# Fitting a minibinder to a RimJ/RimL family N-acetyltransferase

How can a small protein cover greasy side chains, satisfy a strand's backbone hydrogen bonds and accommodate nearby charges all at once? That is the problem posed by this site on a RimJ/RimL family N-acetyltransferase from Microbacteriaceae.

Target sequence: MAVPFRGRGLLTEAAHAVVEFGFDSAPAGLGLVRIEWHAYAGNVASARVARRVGFHFEGTLRLGAAGRNGREDDWVAGMLVGDREKSPAWSILP

Starting binder, 79 residues: MIELELLYGDIPFRIFLDNSGKSSKEVAEEYSKHAEQIAEKIEHRTGESVDVDAVIDVRDSSSASDGKVKMEMKLRRKS

Predicted complex (target, then binder):
């Protein structure tokens, strides 16, 4: 019934590609050791993508982000080079 | 820390890159040189032809440590 790759996975795969480039050694990539994801609190769609990519949720920064209408809470997750495990459960997601 | 935003339709996804001791400008220049390679990785992973329209906005201050970088990659399926 569902149609595979009707664009539902494109953002996830694009994020994987950016993360791989970030971690890959020079000159193929940037040689980073840590990459972060941030979103305004409540952006569950973005958070689900981050969890699927393998980011580990680290917390909510109170008023940590500037938004169009003032400061907003900021969700933070991280990945480290060498992470191999599926990300653990995220407290902000069902 | 350098902000990269992936955009697909109306869903933004923000990734933040650690400078690893490089200035934000140096990291942005390296990333810009590799934007096409990233697009190729995306096509390889998805099996779809994808246009990636990358825009890089570098804002320097009077000091390299005060520089800000925001990079945006818009994704669109070809055809």

Every structure and outcome here comes from computation, not measurement. Each candidate modifies the running best, initially the starting binder, and substitutions always refer to the binder.

## Phe16Glu + Ile42Tyr

In binder strand 2, Phe16 lies against target Glu36 and His38, while Ile42 in the binder's helix touches target Ala14. How do Phe16Glu + Ile42Tyr affect the thermodynamic favourability of binding?

Result: It is predicted to go down.

Binder Glu16 keeps a backbone hydrogen bond to target Glu36 but brings like charges together. Binder Tyr42 spreads across target Leu10, Glu13 and Ala14. Repulsion is a plausible cause, though neither substitution is tested alone.

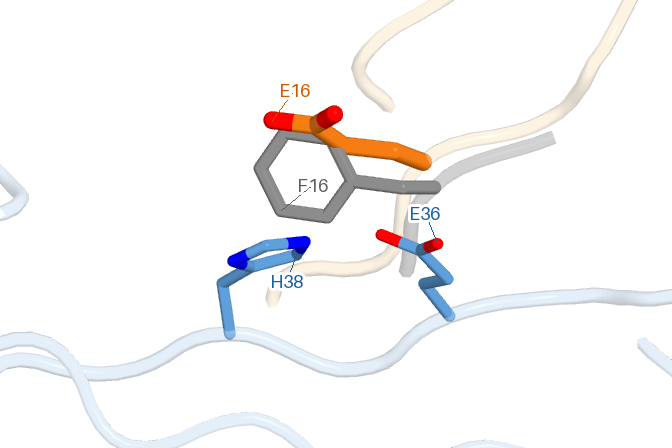
Phe16Glu beside target Glu36 and His38, with the old side chain gray, the new one orange and target residues blue. These views use one predicted model apiece and draw its polar contacts as dashes; a bond that most other predictions lack is treated as absent in the text.

## Ile15Tyr + Phe16Asn

Binder Ile15 touches target Ala15 and Val18, and its neighbour Phe16 meets target Glu36 and His38. Does the Ile15Tyr + Phe16Asn candidate lose affinity?

Result: Yes, predicted affinity is lost.

The tyrosine additionally reaches target Val19, Ile35 and Phe55 and hydrogen-bonds to the Ala15 backbone. The asparagine hydrogen-bonds to target His38 but stops packing against Glu36. Burying a bulky polar group, or losing the phenylalanine ring, may cost more than these contacts repay.

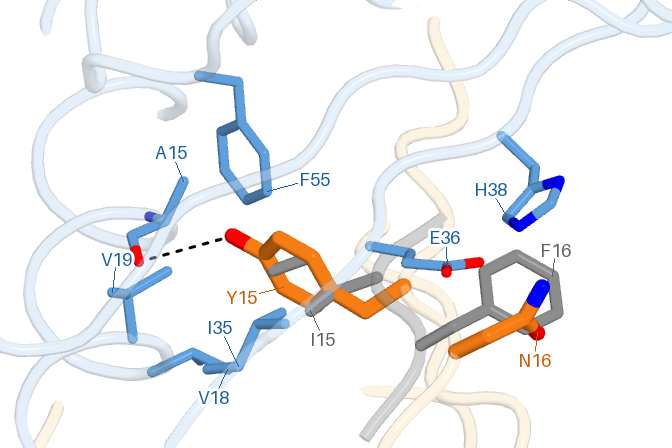
Ile15Tyr + Phe16Asn among target Ala15, Val18, Val19, Ile35, Glu36, His38 and Phe55.

## Tyr8Ile

Tyr8, in binder strand 1, rests on target Leu10. Imagine a binder differing from the running best only by Tyr8Ile. How would its affinity compare?

Result: Predicted affinity is roughly unchanged, and the substitution is not kept.

The isoleucine touches target Leu10 and Leu11, suggesting that another hydrophobic side chain can stand in for the ring.

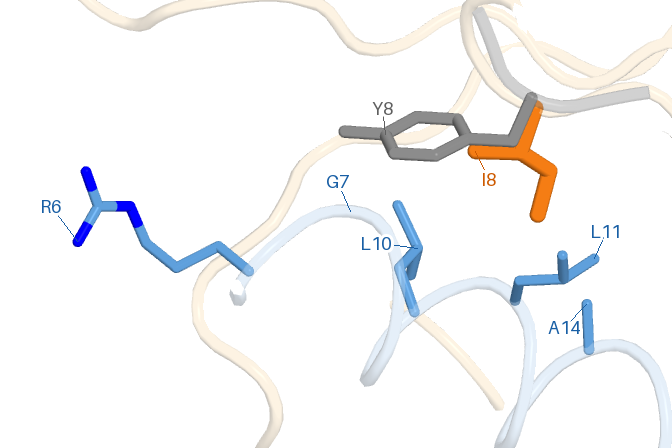
Tyr8Ile near target Arg6, Gly7, Leu10, Leu11 and Ala14.

## Leu6Tyr

Also in binder strand 1, Leu6 nestles against target Leu11, Ala14, Ala15 and Val18. What does Leu6Tyr do to binding?

Result: It weakens predicted binding.

The tyrosine retains only target Leu11. Its long, rigid ring probably cannot follow the helix surface as leucine does.

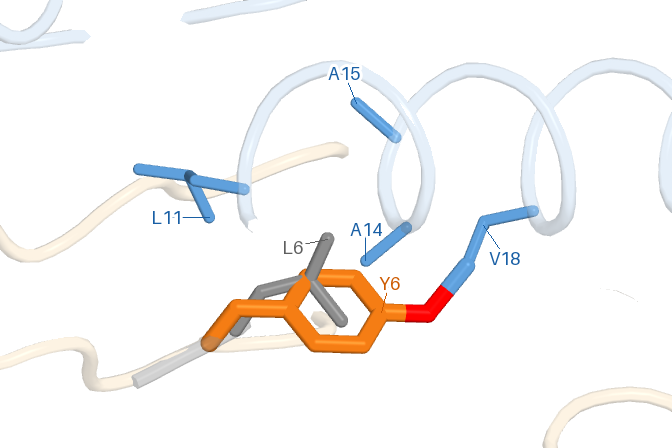
Leu6Tyr with target Leu11, Ala14, Ala15 and Val18.

## Ile15His

Binder Ile15 faces target Ala15 and Val18 from strand 2. How does Ile15His affect the favourability of binding?

Result: The computed favourability falls.

The histidine touches target Val18 and Ile35, and binder Asp18 gains a backbone hydrogen bond to target Arg34. The likely difficulty is that a polar ring must shed water to sit among hydrocarbons.

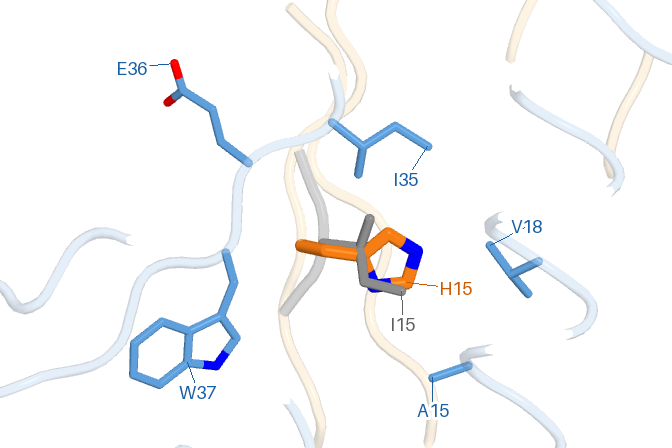
Ile15His amid target Ala15, Val18, Ile35, Glu36 and Trp37.

## Ile11Leu

Ile11, in binder strand 2, contacts target Leu11. Does the Ile11Leu candidate lose affinity?

Result: No, it gains predicted affinity and becomes the running best.

The new leucine holds that contact and also reaches target Ala45. The two side chains are isomers, so the benefit probably comes from shape: leucine branches farther from the backbone.

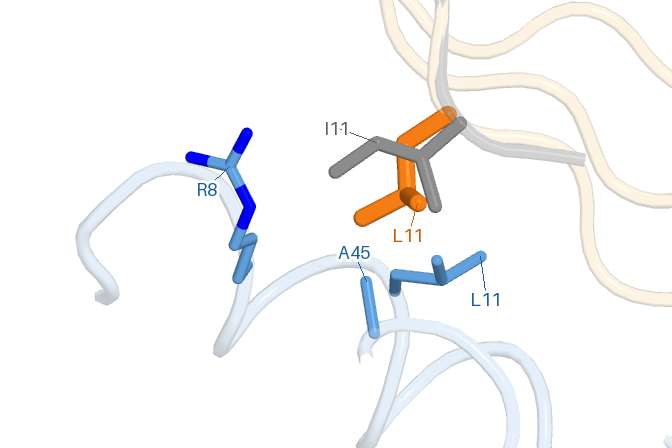
Ile11Leu beside target Arg8, Leu11 and Ala45.

## Arg14Asn

Arg14, in binder strand 2, now only grazes the target from Glu36 to Tyr40. Suppose Arg14Asn is the sole change. How would affinity compare?

Result: Modelled affinity is comparable, so the running best stays.

The asparagine just brushes target Glu36, Trp37 and His38. Neither side chain appears to contribute much.

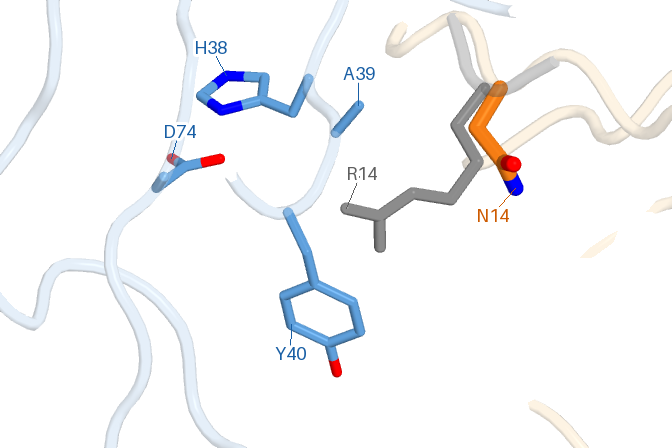
Arg14Asn near target His38, Ala39, Tyr40 and Asp74.

## Arg14Asp + Ile15Leu

Binder Arg14 skims the target's strand, while binder Ile15 sits on target Ala15 and Val18. What does Arg14Asp + Ile15Leu do to binding?

Result: It strengthens predicted binding, and both substitutions join Ile11Leu in the running best.

The binder shifts, and its Leu15 meets target Val18, Ile35, Trp37 and Phe55. Binder Asp14 and Asp18 make backbone hydrogen bonds with target His38 and Arg34, respectively. Leucine plausibly suits this pocket because it brings no polar group, unlike tyrosine or histidine, but the gain cannot be assigned to either substitution alone.

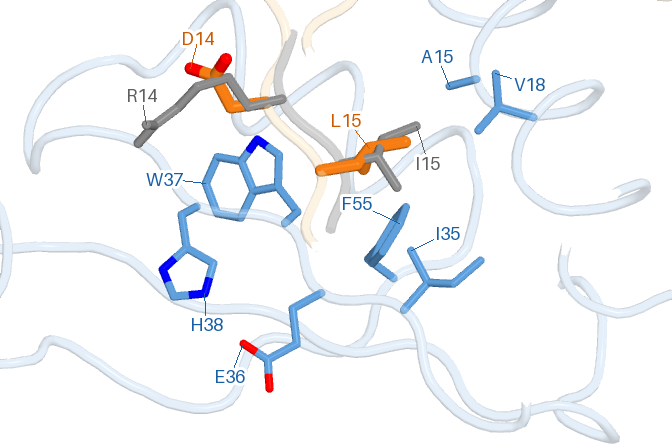
Arg14Asp + Ile15Leu with target Ala15, Val18, Ile35, Glu36, Trp37, His38 and Phe55.

## His34Tyr + Lys41Arg

On the binder's helix, His34 touches target Phe21, and Lys41 touches target Ala17 and forms a salt bridge with target Glu20. How does His34Tyr + Lys41Arg affect the favourability of binding?

Result: It is predicted to drop.

The tyrosine adds target Leu30, and the arginine trades Glu20 for target Asp24 while reaching Phe21 and the Ala28 backbone. Meanwhile, binder Leu15 and Leu17 lose target Ile35. Gains along the helix may come at the expense of strand packing.

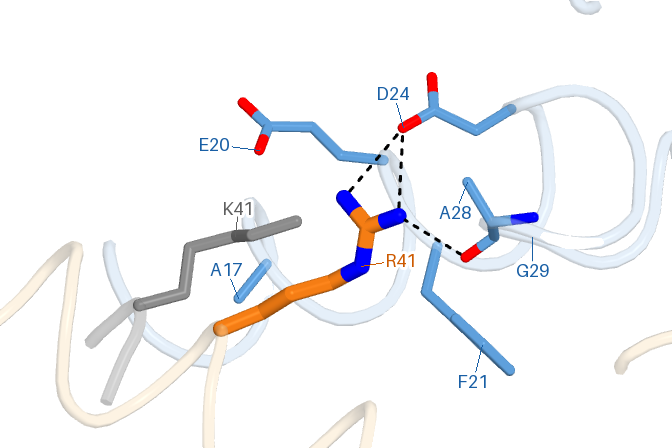
Lys41Arg near target Ala17, Glu20, Phe21, Asp24 and Ala28, with the old binder laid onto the new pose.

## Phe13Val + Ser23Pro

Phe13, in binder strand 2, sits among target Leu11, Ala15, Trp37, Val49 and Ala50. Binder loop residue Ser23 has no consistent target partner. Does the Phe13Val + Ser23Pro candidate lose affinity?

Result: Yes, the predicted loss is large.

The binder cannot be placed reliably, so its new contacts are unknown. Valine is probably too small for the pocket, although proline could also distort the loop.

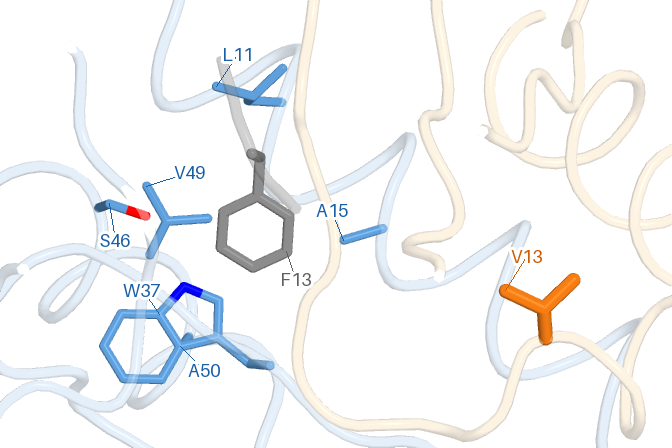
Phe13Val laid onto the earlier design's pose, among target Leu11, Ala15, Trp37, Ser46, Val49 and Ala50.

## Tyr8Asp + Pro12Tyr

Binder Tyr8 covers target Gly7 and Leu10, while Pro12 in binder strand 2 hardly reaches target Ser46. Imagine the running best with only Tyr8Asp + Pro12Tyr added. How would its affinity compare?

Result: Expected affinity is far lower.

The aspartate merely grazes target Pro4, and the new tyrosine finds no lasting partner. The binder moves, and its Leu6 leaves target Ala14, Ala15 and Val18. Since isoleucine is tolerated at binder position 8, losing hydrophobicity may matter, but so may replacing the proline.

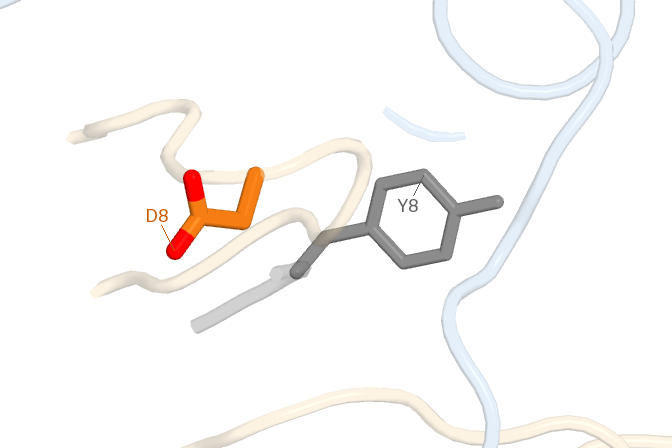
Tyr8Asp with the old binder laid onto the new pose and no target residue close enough to draw.

## Arg45Pro + Arg77Gln

Arg45 in the binder's helix forms salt bridges with target Glu13 and Glu20. Arg77, in binder strand 4, leans on target Leu10. What does Arg45Pro + Arg77Gln do to binding?

Result: It greatly weakens modelled binding.

The proline only brushes target Arg6 and Leu10, and the glutamine has no stable contact. As the pose changes, binder Leu4 loses target Val18 and binder Leu6 loses target Ala14. Proline lacks a backbone NH and may disrupt the helix, though its effect is not isolated.

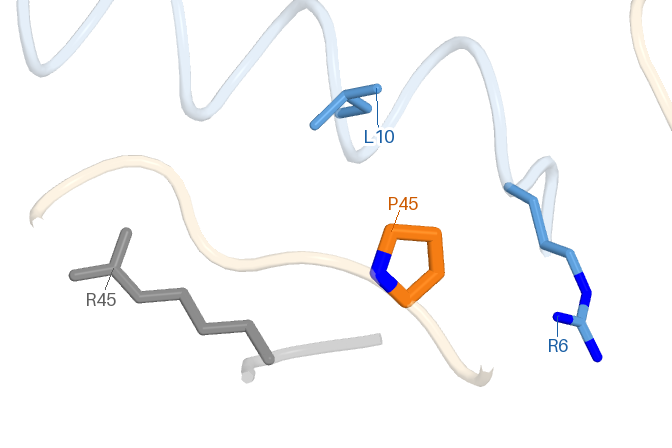
Arg45Pro near target Arg6 and Leu10, with the old binder laid onto the new pose.

## Asp18Gly + Glu30Gly

Binder loop residue Asp18 lies against target Arg34 and pairs with its backbone. Glu30, in the binder's helix, touches target Phe21 and Leu30. How does Asp18Gly + Glu30Gly affect the favourability of binding?

Result: It falls steeply in the prediction.

Binder Gly18 keeps only the backbone bond, and Gly30 scarcely reaches the glutamate's former partners. Lost packing and greater flexibility at either position could explain the drop.

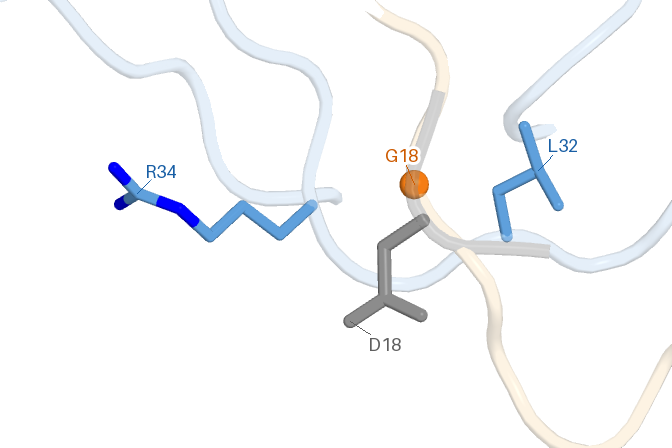
Asp18Gly beside target Leu32 and Arg34.

## Ile38Val

Ile38, in the binder's helix, rests on target Ala17. Does the Ile38Val candidate lose affinity?

Result: Yes, predicted affinity falls sharply.

Valine, just one carbon smaller, hardly reaches that alanine. Binder Lys22 also loses its hydrogen bond to the target Leu30 backbone, and binder Arg77 leaves target Leu10. Isoleucine may help seat the helix, though the contacts do not fully explain so large an effect.

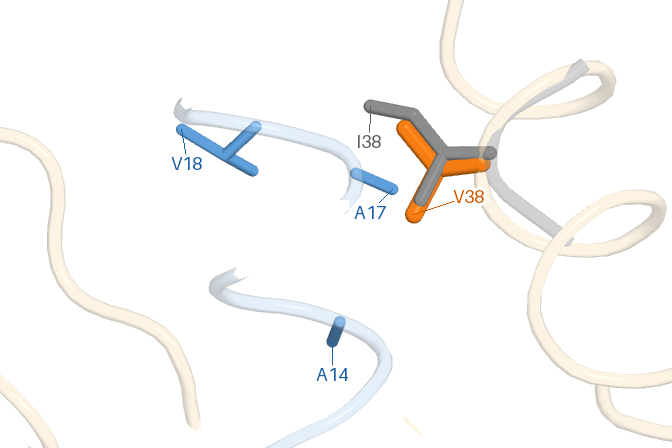
Ile38Val facing target Ala14, Ala17 and Val18.

## Arg45Asp

Binder Arg45 pairs its positive charge with target Glu13 and Glu20. Suppose Arg45Asp is the only change. How would affinity compare?

Result: Predicted affinity is about the same, and the running best keeps arginine.

The salt bridges vanish, and the aspartate sits near the like charge of target Glu13. Those bridges may be worth little because water competes for the charges. This also suggests that their loss alone does not explain the earlier proline candidate.

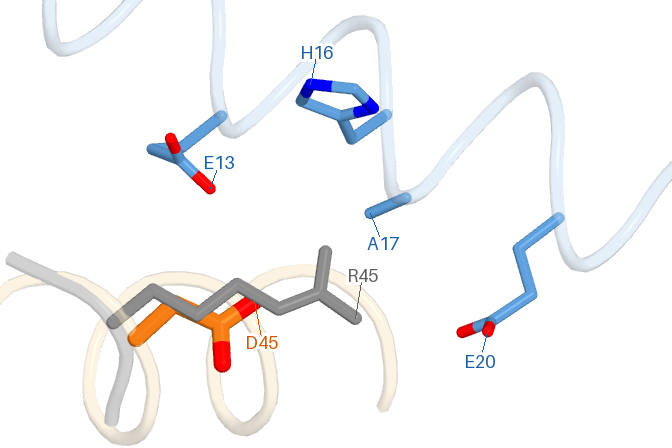
Arg45Asp near target Glu13, His16, Ala17 and Glu20.

## Asn19Arg

Binder loop residue Asn19 lightly touches target Leu32. What does Asn19Arg do to binding?

Result: It weakens computed binding.

The arginine makes similarly faint contact, so nothing local explains the result. Elsewhere, binder Thr46, Glu48 and Arg77 lose target Leu10, which may indicate an indirect effect.

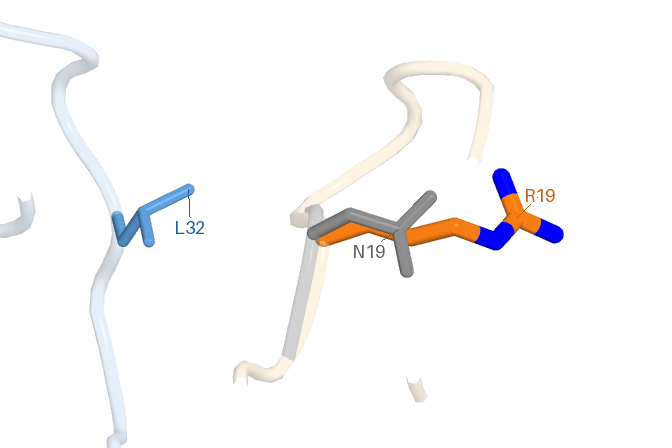
Asn19Arg beside target Leu32.

## What this target wants from a binder

The overall best design carries Ile11Leu + Arg14Asp + Ile15Leu. Its predicted binding is far better than the starting binder's, and its interface is modelled with confidence.

Final sequence: MIELELLYGDLPFDLFLDNSGKSSKEVAEEYSKHAEQIAEKIEHRTGESVDVDAVIDVRDSSSASDGKVKMEMKLRRKS

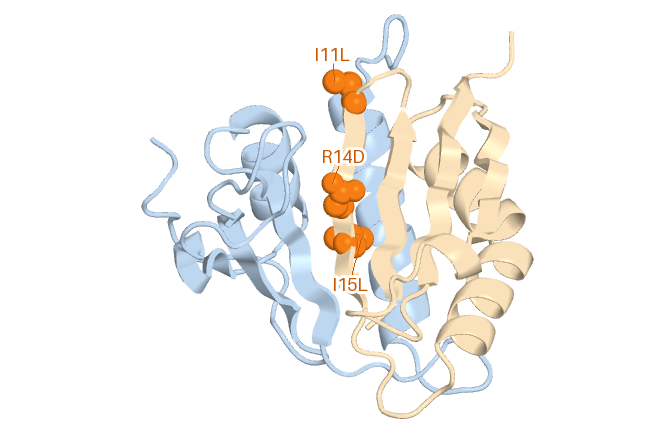
The final complex, with the target pale blue, the binder pale orange and side chains that differ from the start as orange spheres.

The predictions favour closely fitted hydrophobic side chains on the binder's strands: leucine at positions 6 and 11, and tyrosine or isoleucine at 8. Paired substitutions also point to phenylalanine at 13 and leucine at 15, both touching target Trp37. Alongside them, the backbones of binder positions 14, 16 and 18 pair with target His38, Glu36 and Arg34. On the binder's helix, the predictions prefer isoleucine at 38 against target Ala17, while position 45 tolerates either charge.

They disfavour tyrosine at binder position 6, histidine at 15, arginine at 19 and valine at 38. Less certainly, because the changes come in pairs, they argue against acids at 8 and 16, a smaller residue at 13, and the prolines and glycines tried in the helix and loops. Overall, predicted binding seems to depend more on nonpolar fit than on added hydrogen bonds or salt bridges.